Researcher: The target is a transporter substrate-binding domain-containing protein from Enterobacterales, possibly just one domain of it: LSNPVYLDQLAVASIEGYDTLDQLKGKKVGTVEGYAWVTQMENELEGSTTYPSSLNLAQDIQSKRIDAGLEGYGAAVVLNKNSNVKVRLLKADPR

The starting binder is this nanobody: QVQLVESGGGLVQAGGSLRLSCAASGFTLSRSNTRWYRQAPGKEREWVAAIYGRTGSTYYADSVKGRFTISRDNAKNTVYLQMNSLKPEDTAVYYCNVLEKEGRRIPNEYWGQGTQVTVSA

Structure prediction before any mutation:
Amino acid sequence: LSNPVYLDQLAVASIEGYDTLDQLKGKKVGTVEGYAWVTQMENELEGSTTYPSSLNLAQDIQSKRIDAGLEGYGAAVVLNKNSNVKVRLLKADPR
Amino acid sequence: QVQLVESGGGLVQAGGSLRLSCAASGFTLSRSNTRWYRQAPGKEREWVAAIYGRTGSTYYADSVKGRFTISRDNAKNTVYLQMNSLKPEDTAVYYCNVLEKEGRRIPNEYWGQGTQVTVSA
Repeated sequence: LSNPVYLDQLAVASIEGYDTLDQLKGKKVGTVEGYAWVTQMENELEGSTTYPSSLNLAQDIQSKRIDAGLEGYGAAVVLNKNSNVKVRLLKADPR
Repeated sequence: QVQLVESGGGLVQAGGSLRLSCAASGFTLSRSNTRWYRQAPGKEREWVAAIYGRTGSTYYADSVKGRFTISRDNAKNTVYLQMNSLKPEDTAVYYCNVLEKEGRRIPNEYWGQGTQVTVSA
């Protein structure tokens, strides 16, 4: 087989352990530039903060400047592993 | 100059009501997302409610849903938090927070100084 194609699954990083879009509504949420789902997030979560990198996002979650981040699961796990930030895969809502 | 002025806090008996106000000057709340947070002594700050600027949609923490109502009066550039059926657990300093994005990648963020709400048994 050719090299496997890996797609980062979308995760919620938060101290509270959120894992649905409904839980994020109303809260201060960050995302990372360049992900295809950023437009959907802005439609669902109006007024989100867009960060230039996963590192910048993780720093603000860990310092409690924002309530949650939406980003790739792999990056979220690595960047938050030594903190009180929980990383949960985003549960799908009815499509 | 930008200013957020909170008011309406006070002492109230359990079961009572209060209405908090967050009045803004220097920018328009109808294009900003406004949130209420609260912090009780010895606890971390807790999100309570939000109203989105573009859509006017409202959201509530489970602990206050059905008891609190956030609203906005665009003519007065003021957001309100109507708090009914207050419980001693609602005792906290309540903070108004505003995010003004207006095409920015990172929004401008403003906080009020807080208003004390005390609910006695």

How does it sit?

Modeller: Every structure and binding verdict here comes from computation, not experiment. Numbering runs sequentially along each chain, without an antibody scheme. Binder Arg35, Trp47 and Tyr52 hydrogen-bond to the backbone at target Gly26, while binder Arg54 and Thr55 hold target Glu46. CDR3 lies along the target strand at Thr49 and Thr50. This design is our first reference.

Researcher: Binder Glu109 forms a salt bridge with target Lys28. Is E109Q predicted to enhance affinity, reduce it or be neutral?

Modeller: Reduce it. The variant has no reliable pose, perhaps because this starting arrangement depends on the charge pair.

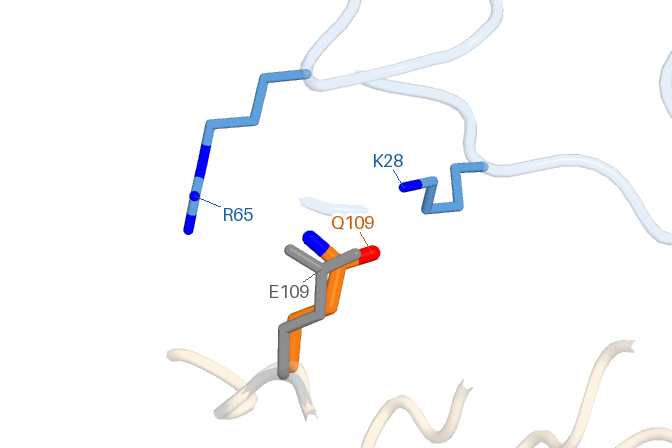
E109Q overlaid on the reference pose near target Lys28 and Arg65, with the old side chain gray, the new one orange and target residues blue. Only one of the repeated predictions is pictured each time, with dashes for its possible hydrogen bonds; some don't hold up in repeat predictions, and the text doesn't count them.

Researcher: Binder Asn33 grazes target Glu46 and Gly47. Should I expect N33R to leave binding intact or change it?

Modeller: Expect a change for the worse, with no dependable placement. Arginine could complement the glutamate, but may be too long to fit here.

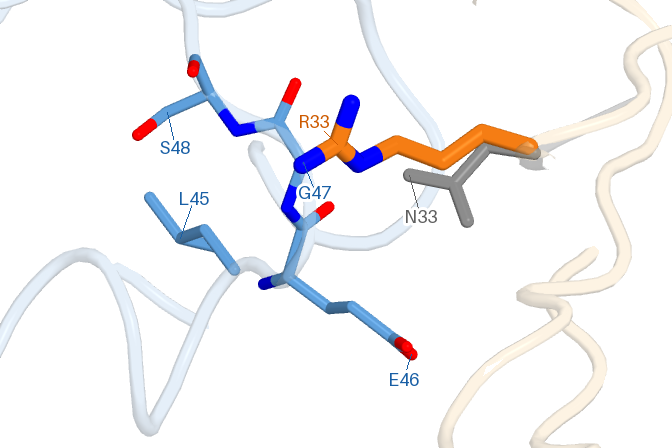
N33R overlaid on the reference pose near target Glu46 and Gly47.

Researcher: Binder Gly53 brushes target Glu46, Thr55 hydrogen-bonds to it, and Tyr59 rests against target Lys25 and Gly26. Does G53H with T55Y and Y59W at least match the reference?

Modeller: No, it is predicted to fall short, and its pose is uncertain. Three larger side chains may crowd CDR2, though none can be singled out.

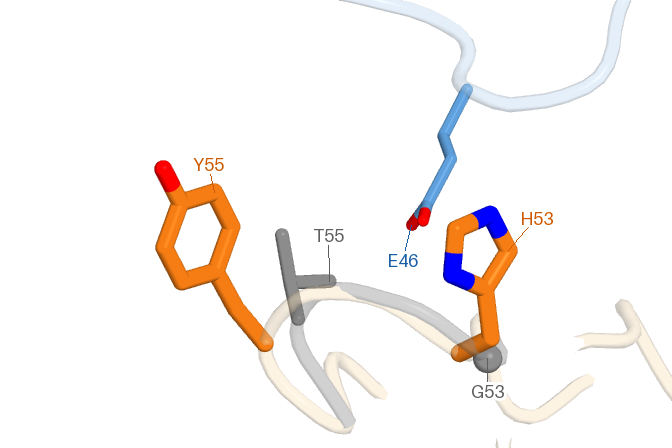
T55Y and G53H overlaid on the reference pose near target Glu46.

Researcher: Binder Arg54 and Lys101 form salt bridges with target Glu46 and Glu42, respectively. How would you categorise R54Y and K101T together with Y59W?

Modeller: Affinity-reducing, by prediction, with no trustworthy pose. Removing two positive charges opposite acidic residues is a plausible cause, but the tryptophan could also contribute.

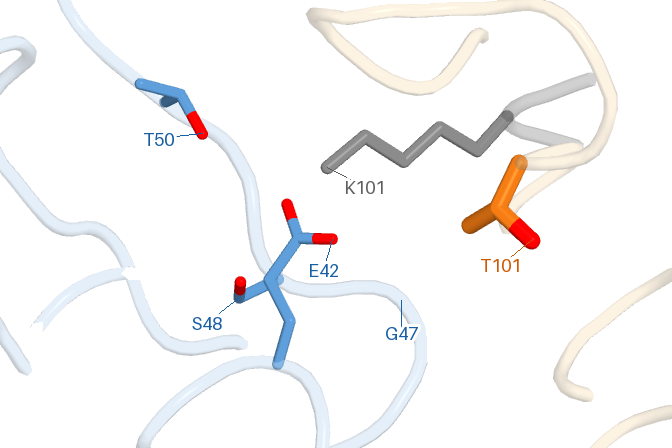
K101T overlaid on the reference pose near target Glu42 and Ser48.

Researcher: N33R, R54T and Y59E alter two binder residues beside target Glu46 and one against target Lys25 and Gly26. Should binding hold steady?

Modeller: It is expected to worsen, and the binder finds no clear placement. N33R is unfavorable alone, so this says little about the other mutations.

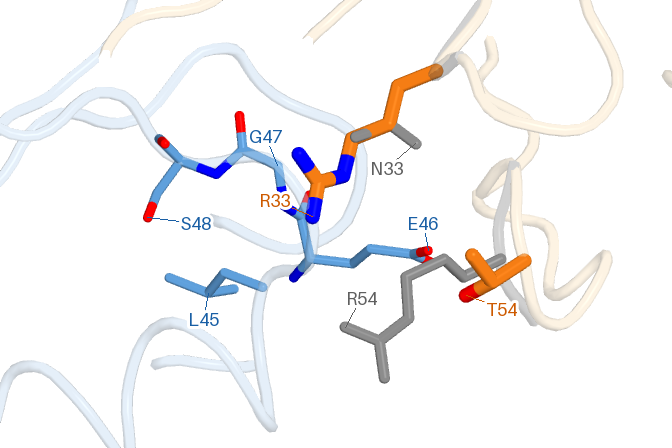
N33R and R54T overlaid on the reference pose near target Glu46 and Gly47.

Researcher: N33Y puts a ring where the asparagine skims target Glu46 and Gly47. Does it reach the reference's level?

Modeller: No, the prediction is weaker and the pose unresolved. Tyrosine is uncharged, which points toward bulk as the difficulty.

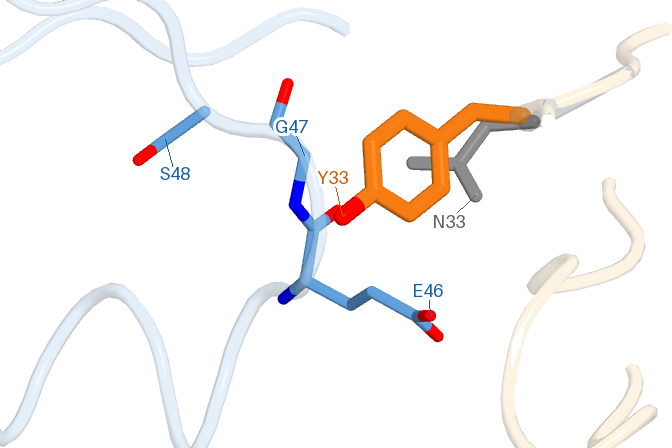
N33Y overlaid on the reference pose near target Glu46 and Gly47.

Researcher: Binder Thr55 hydrogen-bonds to target Glu46 through both backbone and side chain. Which category does T55V get?

Modeller: Predicted affinity-reducing, without a convincing pose. Valine is about the same size but lacks the hydroxyl, suggesting that the side-chain hydrogen bond matters.

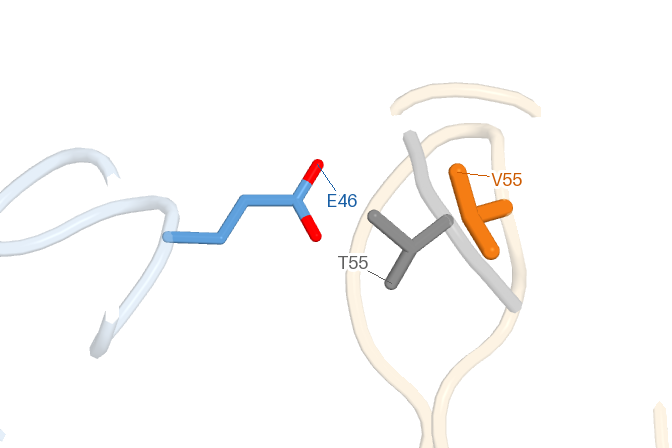
T55V overlaid on the reference pose near target Glu46.

Researcher: Would N33K, replacing that light contact with target Glu46 and Gly47, change binding?

Modeller: For the worse, the model says, and the placement is again unreliable. Lysine, arginine and tyrosine are all larger than asparagine, so space is probably limited.

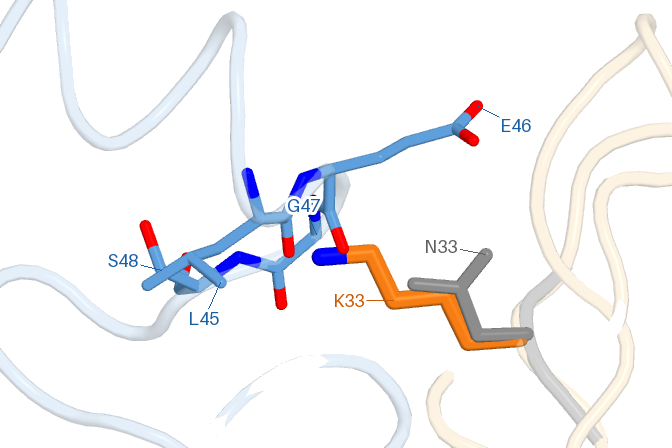
N33K overlaid on the reference pose near target Glu46 and Gly47.

Researcher: Binder Arg105 forms a salt bridge with target Glu33, touches target Pro52 and pairs its backbone with target Thr50. Is R105Q at least as good?

Modeller: Yes, it roughly matches in predicted binding, and the reference stays. Glutamine keeps the backbone pairing and hydrogen-bonds to Glu33, so a neutral polar partner seems sufficient. Binder Thr55 loses its backbone bond to target Glu46.

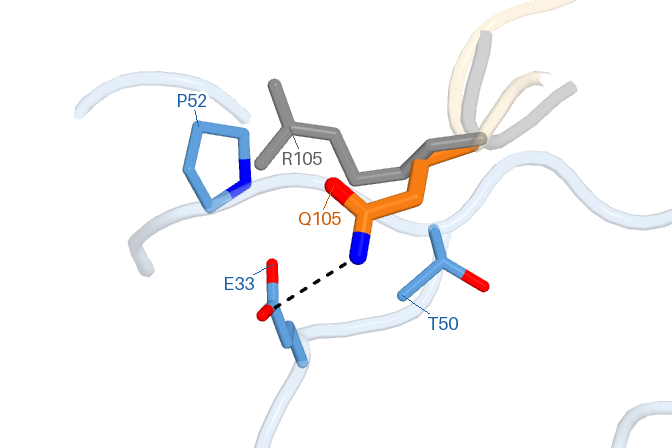
R105Q near target Glu33, Thr50 and Pro52.

Researcher: Binder Ile106 makes only glancing contact with target Thr49 and Thr50. How do you classify I106S?

Modeller: Strongly affinity-enhancing in the prediction, making it the new reference. Serine has no persistent target contact. Elsewhere, binder Gly103 pairs backbones with target Ser48, and binder Ser57 and Tyr59 hydrogen-bond to target Glu46, while Thr55 and Lys101 each lose a hydrogen bond. Shedding an underused hydrophobic side chain may let CDR3 settle differently.

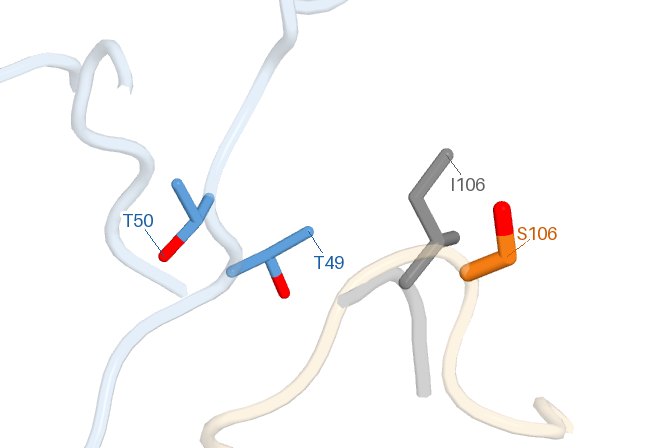
I106S near target Thr49 and Thr50.

Researcher: In this reference, binder Arg105 still pairs with target Glu33 and touches target Pro52. Should R105Y leave binding intact?

Modeller: No, it is predicted to weaken. Tyrosine lies against target Tyr51, Pro52 and Asn56 and makes a backbone bond with target Thr50, but gives up Glu33. Since glutamine is tolerated in the earlier background, polar contact with Glu33 may matter more than charge or extra packing.

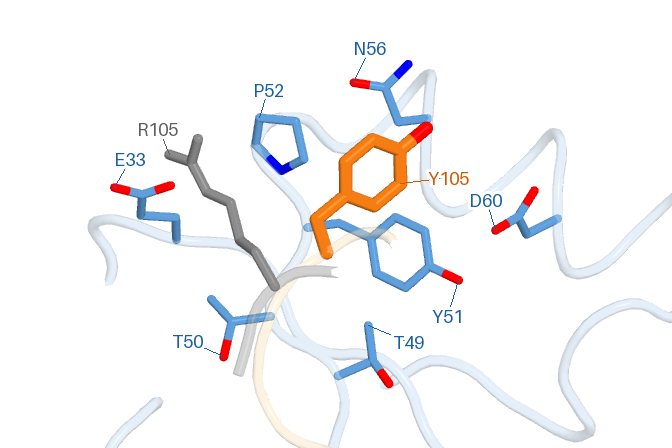
R105Y near target Glu33, Tyr51, Pro52 and Asn56.

Researcher: Binder Asn33 now just grazes target Glu46, Gly53 has no lasting contact, and Glu109 pairs with target Lys28. Does N33P with G53A and E109Q clear the bar?

Modeller: Yes, it surpasses the reference in predicted binding and replaces it. The pose shifts. Compact Pro33 nestles against target Glu46 and Gly47, and the Ala53 backbone bonds to Glu46. Gln109 hydrogen-bonds to target Lys28 and the backbone of target Arg65. Binder Arg35 and Arg54 gain bonds to the target backbone, while the recent Ser57, Tyr59 and Gly103 bonds disappear. No mutation earns individual credit, but E109Q, unfavorable alone in the starting design, apparently depends on its context.

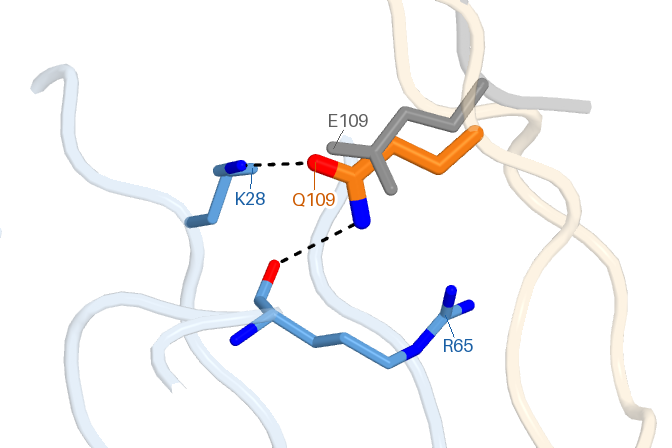
E109Q near target Lys28 and Arg65.

Researcher: Binder Lys101 now leans on target Gly47. Is K101N enhancing, reducing or neutral?

Modeller: About neutral for predicted affinity, so we keep lysine. Asparagine hydrogen-bonds to the backbone of target Ser48, and positive charge seems dispensable here in this pose.

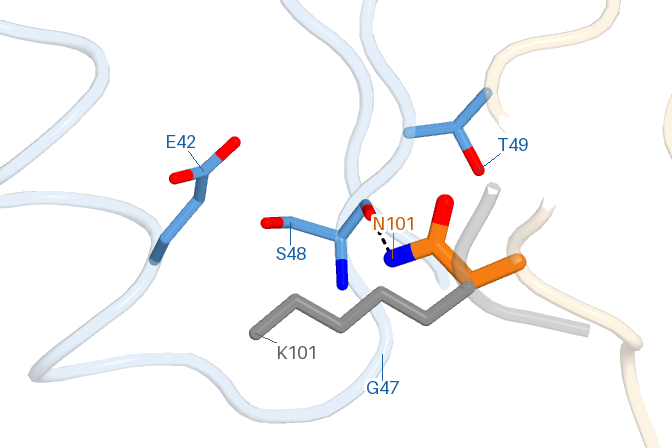
K101N near target Gly47 and Ser48.

Researcher: Binder Tyr52 bonds to target Gly26 and covers target Leu45 and Glu46. Binder Ser106 brushes target Tyr51, Asp60 and Arg65, and Gln109 holds target Lys28 and Arg65. What should I expect from Y52D with S106I and Q109E?

Modeller: A large predicted change for the worse. Asp52 loses the Gly26 bond and puts negative charge beside Glu46, and binder Thr55 loses its bonds to that glutamate. Glu109 regains its salt bridge, while Ile106 makes little contact. Repulsion is plausible, but the variant also undoes the favorable I106S, so the cause may be shared.

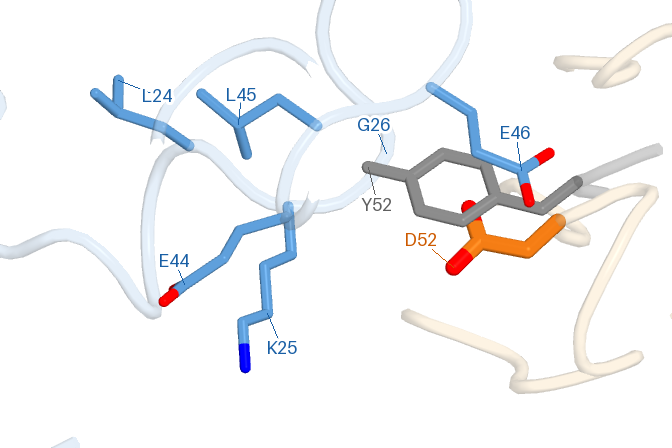
Y52D near target Gly26, Leu45 and Glu46.

Researcher: Binder Arg54 engages target Asn43 and Glu46, Tyr59 lies on target Lys25 and Gly26, and Pro107 touches target Thr49, Tyr51 and Arg65. Does R54S with Y59Q and P107E keep pace with the reference?

Modeller: No, it falls far short in the prediction, with no credible pose. Several contacting side chains change at once, so their effects cannot be separated.

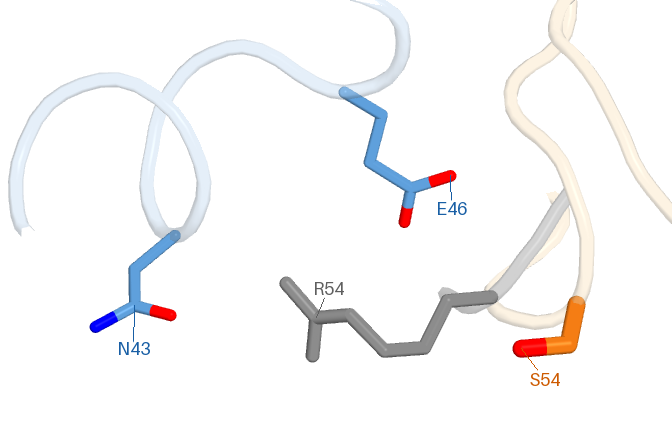
R54S overlaid on the reference pose near target Asn43 and Glu46.

Researcher: Binder Pro107 rests against target Thr49 and Tyr51, its backbone bonded to target Arg65. How would you categorise P107I alone?

Modeller: Predicted affinity-enhancing, and it becomes the reference. Isoleucine keeps no stable target contact, and binder Arg54 loses its salt bridge. However, binder Lys101 now meets target Thr49, and binder Arg104 meets target Val38 and Glu42. Releasing proline's backbone constraint may let CDR3 fit better.

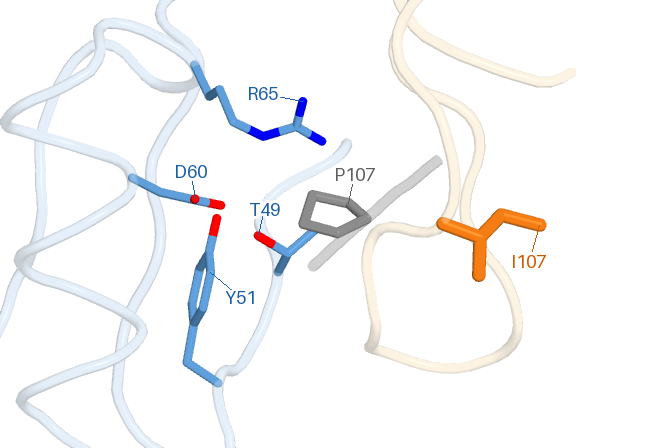
P107I near target Thr49, Tyr51 and Arg65.

Researcher: Which design is best overall?

Modeller: That one, carrying N33P, G53A, I106S, P107I and E109Q. It has a confidently modelled interface and far better predicted binding than the start: QVQLVESGGGLVQAGGSLRLSCAASGFTLSRSPTRWYRQAPGKEREWVAAIYARTGSTYYADSVKGRFTISRDNAKNTVYLQMNSLKPEDTAVYYCNVLEKEGRRSINQYWGQGTQVTVSA

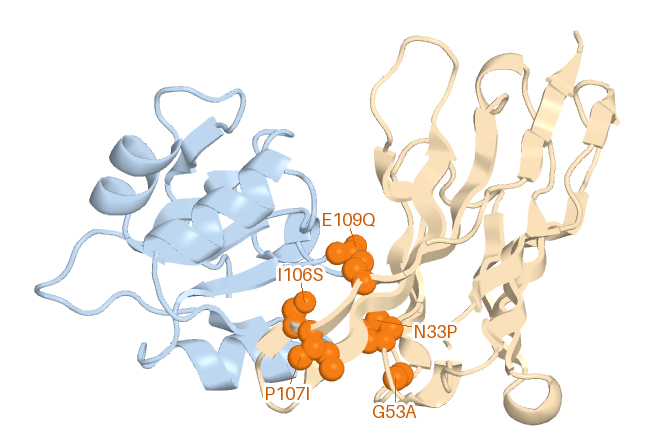
The final complex, with the target pale blue, the binder pale orange and side chains that differ from the start as orange spheres.

Researcher: What does this target want from a binder?

Modeller: The predictions favor hydrogen-bond donors along target Gly26 and Lys27, supplied by binder Arg35, Trp47 and Tyr52. Binder Tyr37 and Gln109 engage target Lys28, and binder Glu44 pairs with target Lys64, though the framework contacts go untested. Around target Glu46, they favor backbone bonds from CDR2, a hydroxyl at binder position 55 and a compact residue at 33.

In CDR3, they favor a polar partner for target Glu33 at 105, serine over isoleucine at 106 and isoleucine over proline at 107, with binder Arg104 reaching target Glu42 and Thr50. They argue against bulk at binder position 33, valine at 55, tyrosine at 105 and, less certainly, an acidic side chain beside target Glu46.